The target was arsenate reductase from Rhodocytophaga.

Target sequence: MDFNKDTVLIIYKGNSRSDKEGYGYASALKPHVHDIDVTKEPLTSTQIKEIADKLGVDVEALVDKESDIYKEEYTGMSFDASNWLNILSQKPGLLRTPIIFDGENGHIFESGRDVIKYGTTQKGM

Starting binder sequence: MSEKEIREIKKIILKKILPKLAIEYEKNKEKYKKGKDKKVKKKIETLQAILTVIADMLYELYKMD

Predicted complex (target, then binder):
């Protein structure tokens, strides 16, 4: 995945109204938009690892522990990074979204609306 | 609607409309933290509704390209 200064990269779930709202706000951050709807274009384990590395977080931090899938199937379980990479690549619903790279600066937002505040602190908005 | 028209509408929203509303929205959220004024809360709700519509429009415009 290319993380360049003139592009905003928007990783989102196309079936999420919150993520689509975040997309709208994020589209103002840079001249060019690159988007990935993970419900249609699943991320590979390699891409997920790259995202975690660019965010400066462990792979487990990308897991949405508030999702129904996590609560029903994974609560209290401990996995290494390799296992989480495989799980996230197979079950996009477990990925915390939206993930937005404003050039090289990446952030995980809890809701699409939270992108507004981020945008007002950046000169690109 | 043509590609040129879509680009021009996006430009107006991105450069003229969204920045002003986003700044006003955040100012009122900060003001509400300090005072809990009911008039400020109602203004936040109005701005939020407008911003949601704008975000939906931007998303749709990008998907029309």
């Amino acid at each position: 995945m290319d993380f360049n200064k003139d592009t905003v990269l928007i990783i989102y779930k196309g079936n999420s109204r919150s993520d689509k709202e975040g997309y709208g706000y994020a589209s103002a951050l840079k001249p060019h938009v690159h988007d990935i709807d993970v419900t249609k274009e699943p991320l590979t384990s390699t891409q997920i690892k790259e995202i975690a590395d660019k965010l400066g977080v462990d792979v487990e931090a990308l897991v949405d522990k508030e999702s129904d899938i996590y609560k029903e199937e994974y609560t209290g379980m401990s996995f290494d990074a390799s296992n989480w990479l495989n799980i996230l690549s197979q079950k996009p619903g477990l990925l915390r979204t939206p993930i937005i790279f404003d050039g090289e600066n990446g952030h995980i937002f809890e809701s699409g609306r939270d992108v507004i505040k981020y945008g007002t602190t950046q000169k690109g908005m | 609607m043509s590609e040129k028209e879509i680009r021009e509408i996006k430009k107006i929203i991105l450069k003229k409309i969204l920045p002003k509303l986003a700044i006003e929205y955040e100012k009122n959220k900060e003001k509400y933290k300090k005072g809990k004024d009911k008039k400020v809360k109602k203004k936040i709700e109005t701005l939020q509704a407008i911003l949601t519509v704008i975000a939906d429009m931007l998303y749709e415009l990008y998907k029309m390209d």

All structures and changes in binding described here were predicted by computation, and none was measured.

## Round 1

With Leu51Met + Tyr62Phe, the binder was predicted to bind far more weakly than its parent, the starting design. In the binder's second helix, Leu51 had rested on target Tyr25, and Tyr62 on target Tyr23, Ser27 and Val33. The variant could not be placed reliably, leaving the cause unclear.

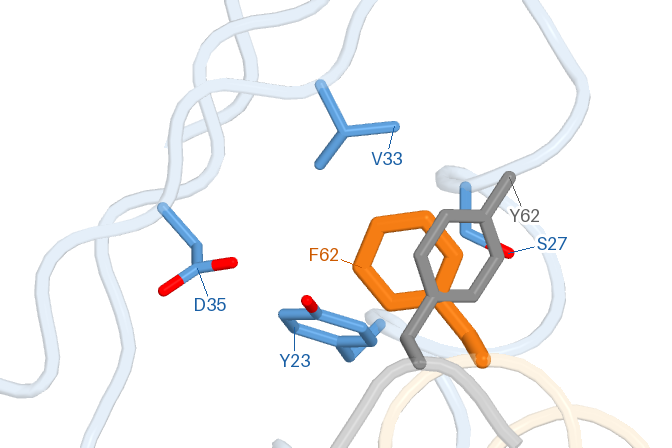
Tyr62Phe near target Tyr23, Ser27, Val33 and Asp35, with the old side chain gray, the new one orange and target residues blue. The close-ups each come from a single predicted structure, whose polar contacts are dashed; the text follows the consensus of the predictions, so the two can differ.

## Round 2

Ala55Val + Tyr62Phe also gave much weaker predicted binding, with no dependable model of the complex. Binder Ala55 had fitted against target Glu21 and Tyr25, where a branched valine may have been too bulky. Losing the Tyr62 hydroxyl, common to both rounds, was another possible cause, but was never tested alone.

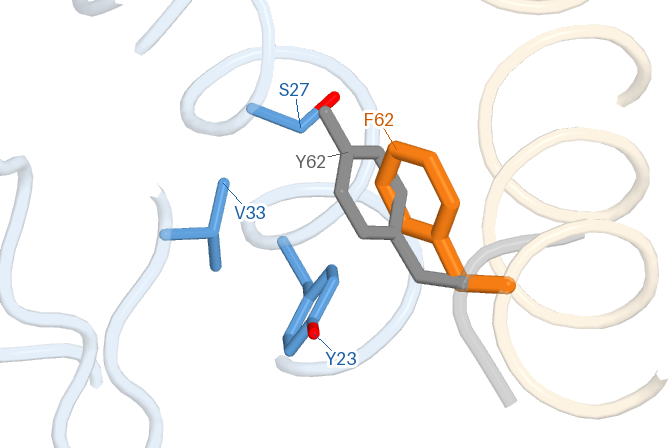
Tyr62Phe, laid onto the parent's pose, near target Tyr23, Ser27 and Val33.

## Round 3

The Asp56Phe variant was predicted to bind more tightly and became the parent. Binder Asp56, in the second helix, had formed a salt bridge with target Arg17; phenylalanine instead lay against Arg17, Lys20 and Glu21. These charged residues have hydrocarbon stems, and covering them was probably worth more than an ion pair competing with water.

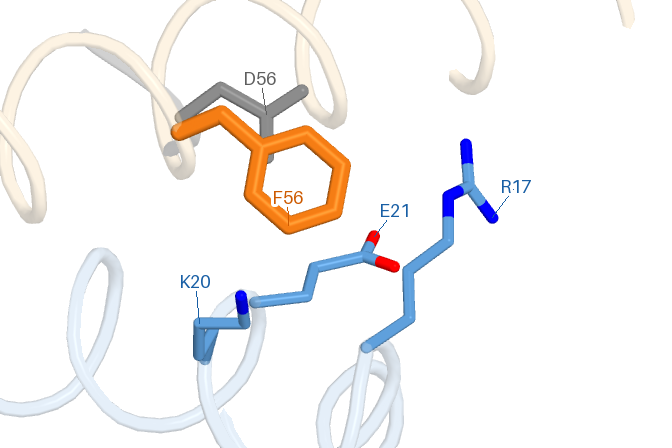
Asp56Phe with target Arg17, Lys20 and Glu21.

## Round 4

Tyr59Arg weakened predicted binding. Binder Tyr59 had hydrogen-bonded to target Tyr12 while nestling against Tyr12, Lys20 and Tyr23. The variant docked differently, with the arginine on target Thr120, suggesting that a flexible cation could not replace the ring in this partly aromatic site.

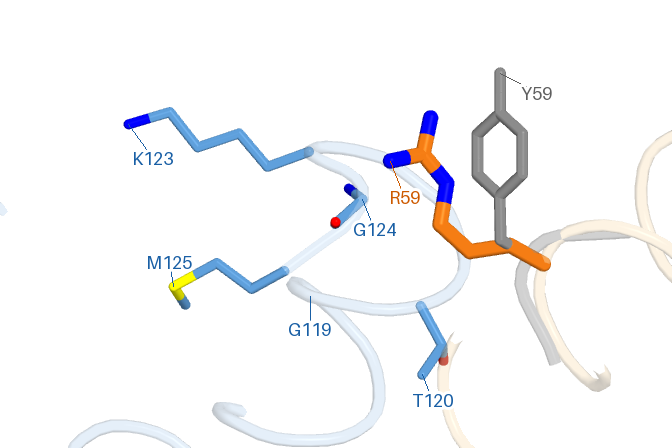
Tyr59Arg, with the old binder laid onto the new pose, near target Gly119, Thr120, Lys123, Gly124 and Met125.

## Round 5

Val53Gly left predicted binding about the same, and the parent was retained. Neither residue at this position in the binder's second helix touched the target consistently, so there was little interface to lose.

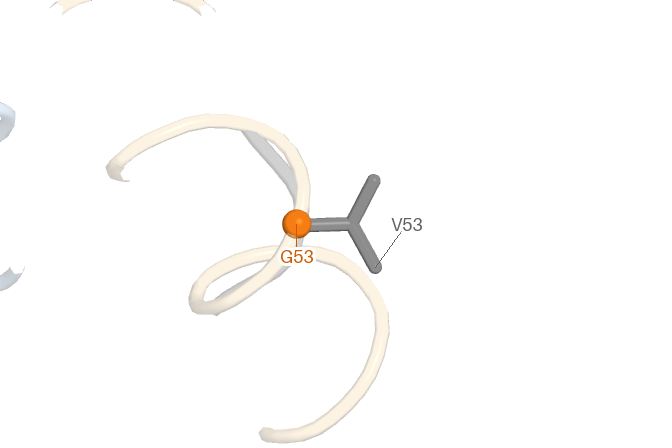
Val53Gly, with no target residue close enough to draw.

## Round 6

The pair Lys15Tyr + Ala22Glu was predicted to bind much more weakly. In the binder's first helix, Lys15 had made no lasting contact, and Ala22 had just grazed target Ile116 and Thr120. A larger, charged residue may have fitted poorly beside the isoleucine, but without a trustworthy pose neither edit could be singled out.

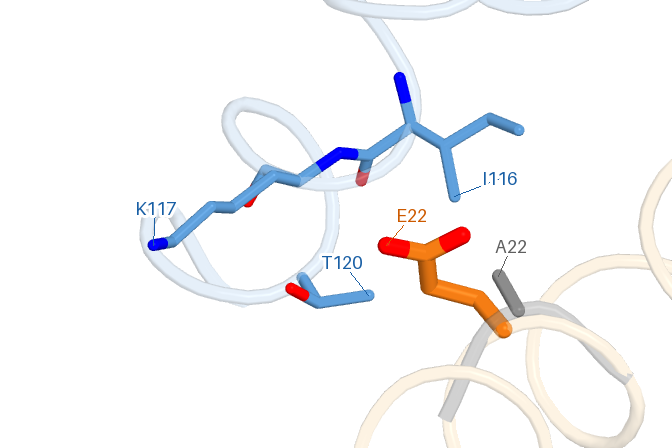
Ala22Glu, laid onto the parent's pose, near target Ile116, Lys117 and Thr120.

## Round 7

Glu26Asp sharply weakened predicted binding. From the binder's first helix, Glu26 had stretched across target Ile116, Lys117 and Thr120; aspartate reached only Thr120. Binder Leu18 also lost target Tyr25, and binder Tyr25 lost target Ile116. Since the charge was unchanged, the missing methylene appeared to matter for seating this helix.

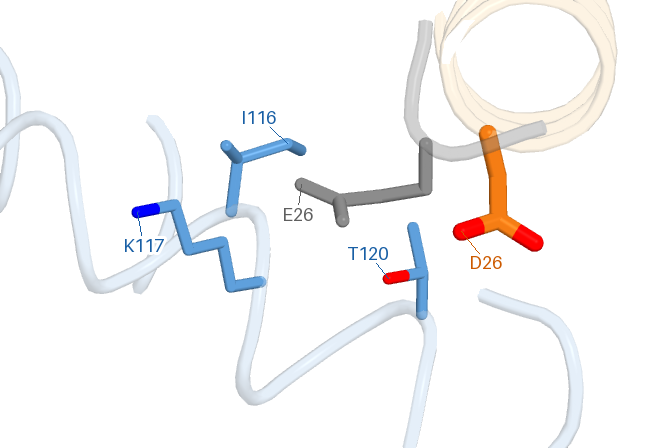
Glu26Asp with target Ile116, Lys117 and Thr120.

## Round 8

Together, Leu14Ala + Leu58Ile gave tighter predicted binding, and both were carried into the new parent. Binder position 14 gave up its contact with target Ala28, while Ile58 stayed on target Gly24 as leucine had. Binder Lys15 now lay against target Ser27 and Ala28 and hydrogen-bonded to the Ser27 backbone, although the backbone of binder Leu51 and Thr52 lost its hydrogen bonds to target Tyr25. A small resettling may have brought Lys15 into play, but the two edits' contributions could not be separated.

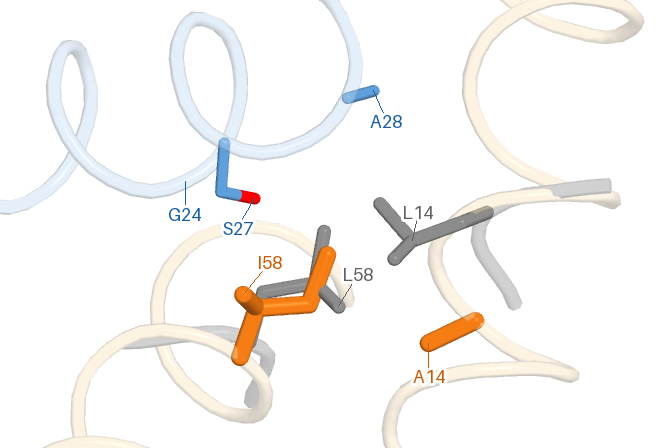
Leu58Ile and Leu14Ala with target Gly24, Ser27 and Ala28.

## Round 9

Pro19Trp was predicted to bind about as tightly as the parent and was not kept. The tryptophan, in the binder's first helix, retained proline's contact with target Ala28 and added Gly119 and Met125. Binder Ile23 meanwhile left target Thr120, perhaps cancelling the gain.

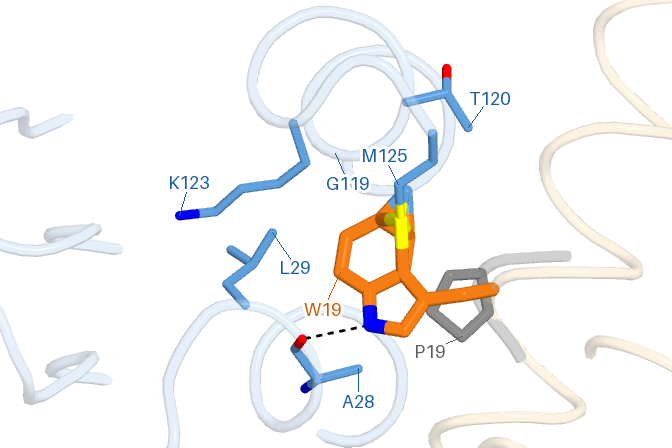
Pro19Trp with target Ala28, Leu29, Gly119, Thr120, Lys123 and Met125.

## Round 10

Predicted binding became far weaker with Gln48Ala + Leu51Phe. Binder Gln48 had hydrogen-bonded to target Glu21 and leaned on Arg113; alanine merely brushed Arg113. Binder Phe51 kept target Tyr25 and reached Ile116, and binder Thr52 gained a hydrogen bond to target Arg113. These additions apparently failed to offset the lost amide or possible crowding by the ring.

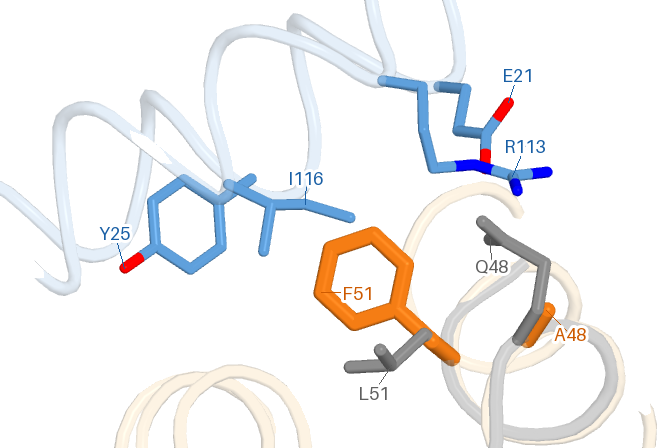
Leu51Phe and Gln48Ala with target Glu21, Tyr25, Arg113 and Ile116.

## Round 11

Phe56Met made no appreciable difference to predicted binding, so phenylalanine stayed. Methionine still covered target Lys20 and Glu21, though not Arg17. This suggested that the site rewarded a sizeable nonpolar side chain without requiring an aromatic one.

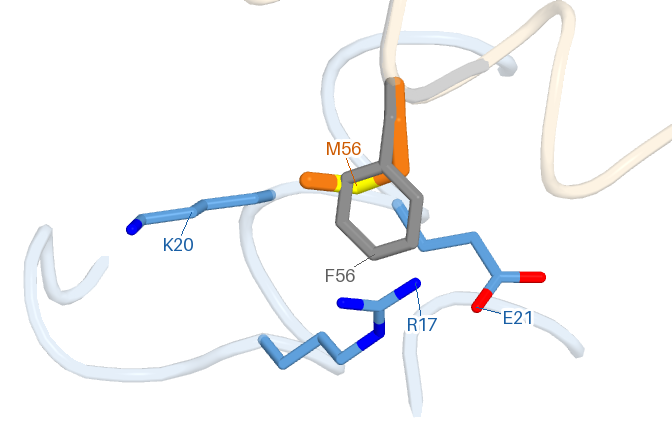
Phe56Met with target Arg17, Lys20 and Glu21.

## Round 12

The Lys15Asn + Lys63Leu variant was predicted to bind more weakly. The shorter Asn15 lost the hydrogen bond to the target's Ser27 backbone and scarcely reached Ala28. Near the binder's C-terminus, Lys63 had formed a salt bridge with target Asp35, hydrogen-bonded to Tyr12 and touched Tyr23; leucine kept none of this. Either lysine's reach and charged tip could have been missed.

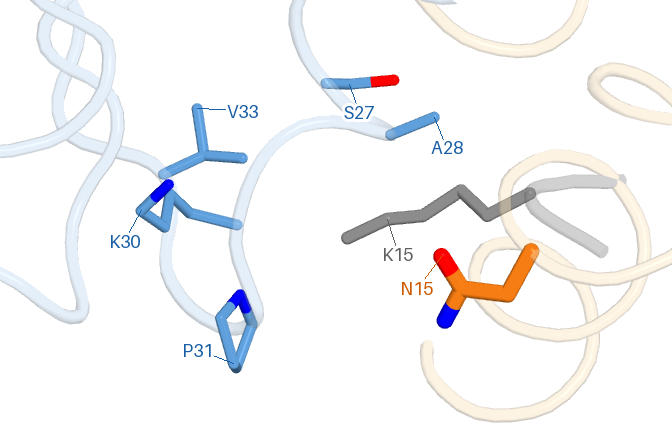
Lys15Asn with target Ser27, Ala28, Lys30, Pro31 and Val33.

## Round 13

Weaker binding was also predicted for Phe56Asn + Tyr62His. Binder His62 kept target Tyr23 and Val33 and added Ser27, but Asn56 retained only a glancing contact with target Glu21. Binder Lys15 also came away from target Ser27 and Ala28. A cost from the small polar residue at 56 would fit the earlier rounds, though histidine may have contributed.

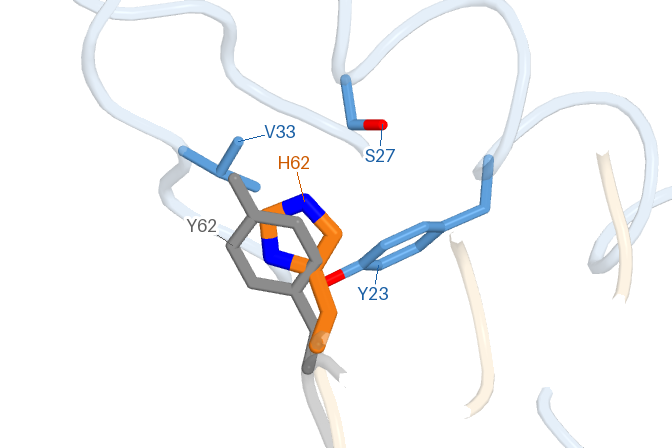
Tyr62His with target Tyr23, Ser27 and Val33.

## Round 14

Ala55Ser + Tyr59Asp was predicted to bind far more weakly, and no convincing complex emerged. Serine put a hydroxyl where binder Ala55 had sat against target Glu21, Gly24 and Tyr25, while aspartate removed the ring beside target Tyr12, Lys20 and Tyr23. Either polar group may have been costly to bury.

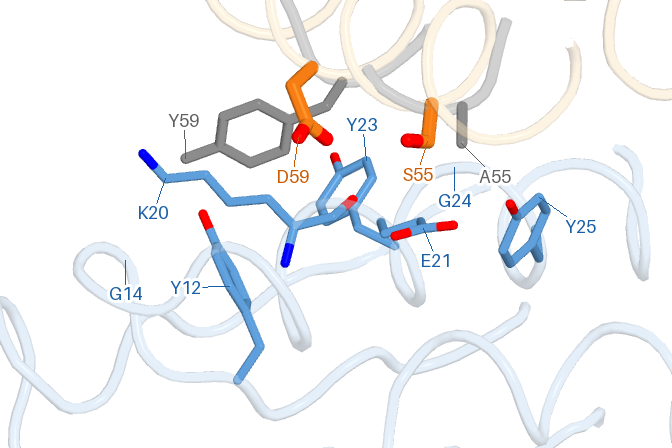
Tyr59Asp and Ala55Ser, laid onto the parent's pose, near target Tyr12, Gly14, Lys20, Glu21, Tyr23, Gly24 and Tyr25.

## Round 15

Ala22Tyr alone greatly weakened predicted binding. The tyrosine pressed on target Ile116 and Thr120, which alanine had only skimmed, but binder Lys15, Ile23 and Tyr25 lost contact with target Ser27, Thr120 and Ile116, respectively. Binder Lys29 also approached the like-charged target Lys117. The added bulk probably pushed the first helix out of position.

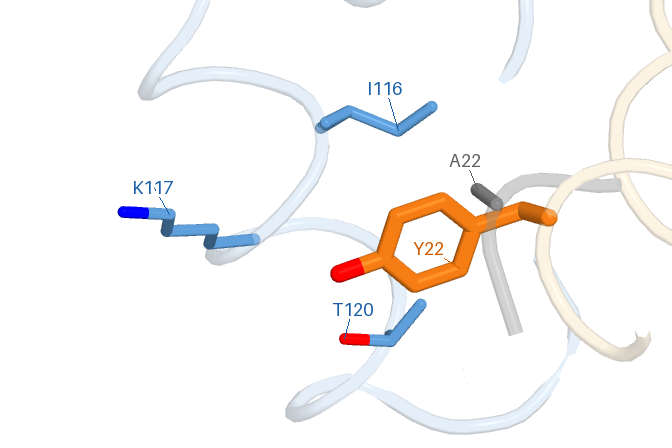
Ala22Tyr with target Ile116, Lys117 and Thr120.

## Round 16

With Glu26Ile + Thr52Val, predicted binding was much weaker. Binder Glu26 had lain on target Lys117 and Thr120, and binder Thr52 had hydrogen-bonded to target Glu21 through a hydroxyl that valine lacks. The binder adopted another orientation, with Ile26 on target Lys20 and Tyr23 and Val52 on target Ala28. One or both polar groups may have helped fix the original arrangement.

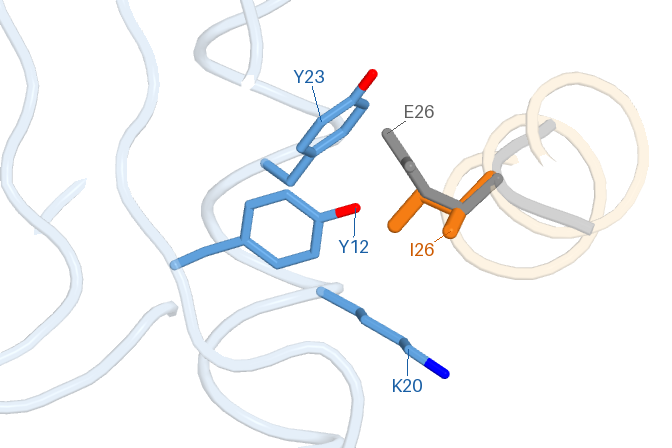
Glu26Ile, with the old binder laid onto the new pose, near target Tyr12, Lys20 and Tyr23.

## Round 17

The combination Glu26Ser + Leu51Met was predicted to bind far more weakly. Binder Met51 remained on target Tyr25, but Ser26 lost target Lys117 and hardly reached Thr120, which binder Ile23 also left. Shortening position 26 was a plausible cause, as with aspartate, although methionine could not be excluded.

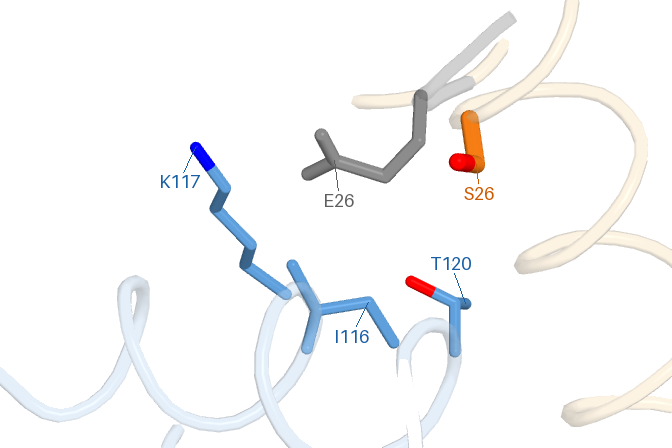
Glu26Ser with target Ile116, Lys117 and Thr120.

## Round 18

Tyr59Lys led to much weaker predicted binding, with no well-defined placement on the target. Like arginine and aspartate, lysine put a charge in place of the ring that had met target Tyr12, Lys20 and Tyr23. The site therefore appeared to prefer tyrosine's flat surface and hydroxyl.

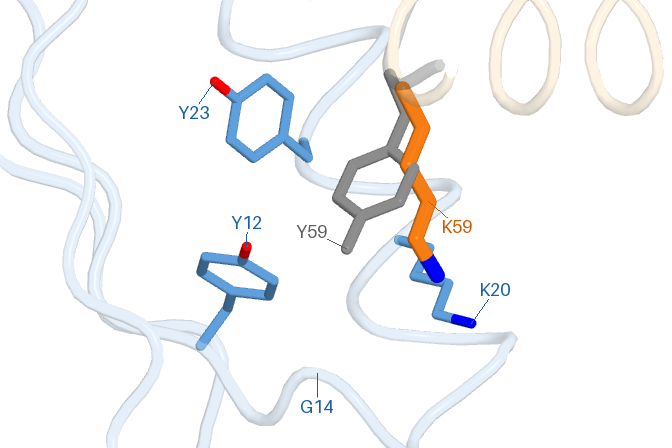
Tyr59Lys, laid onto the parent's pose, near target Tyr12, Gly14, Lys20 and Tyr23.

## The final design

The best design was the parent from round 8, carrying Leu14Ala + Asp56Phe + Leu58Ile. It was predicted to bind far more tightly than the starting design, with a confidently modelled interface.

Final binder sequence: MSEKEIREIKKIIAKKILPKLAIEYEKNKEKYKKGKDKKVKKKIETLQAILTVIAFMIYELYKMD

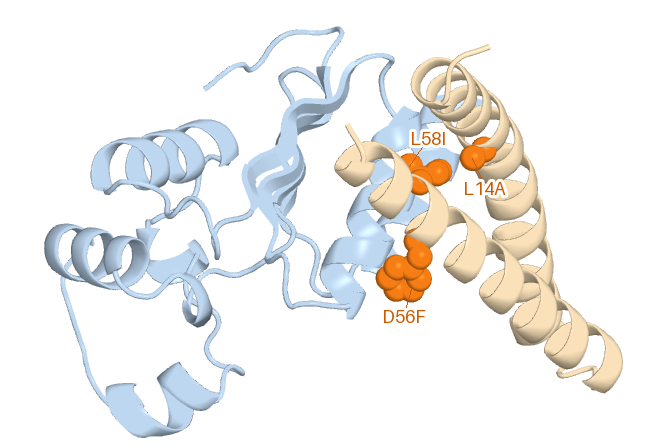
The final complex, with the target pale blue, the binder pale orange and side chains that differ from the start as orange spheres.

Along the binder's second helix, the predictions favored a sizeable nonpolar residue at 56, phenylalanine or methionine, over target Lys20 and Glu21, and tyrosine at 59 against target Tyr12 and Tyr23. On the first helix, they favored glutamate's length at 26, reaching target Lys117 and Thr120, and a small alanine at 22.

Evidence from paired edits was less certain. It supported keeping binder Gln48 and Thr52 for hydrogen bonds to target Glu21, Lys15 for the target's Ser27 backbone and Lys63 for target Asp35. It also supported Leu51, Ala55 and Tyr62 for close packing, and Ala14 together with Ile58.

The predictions argued against charge at binder position 59, shortening at 26, bulk at 22 and small polar residues at 56. Added contacts brought no predicted gain at 19 or 22, where neighboring binder residues lost their own hold on the target.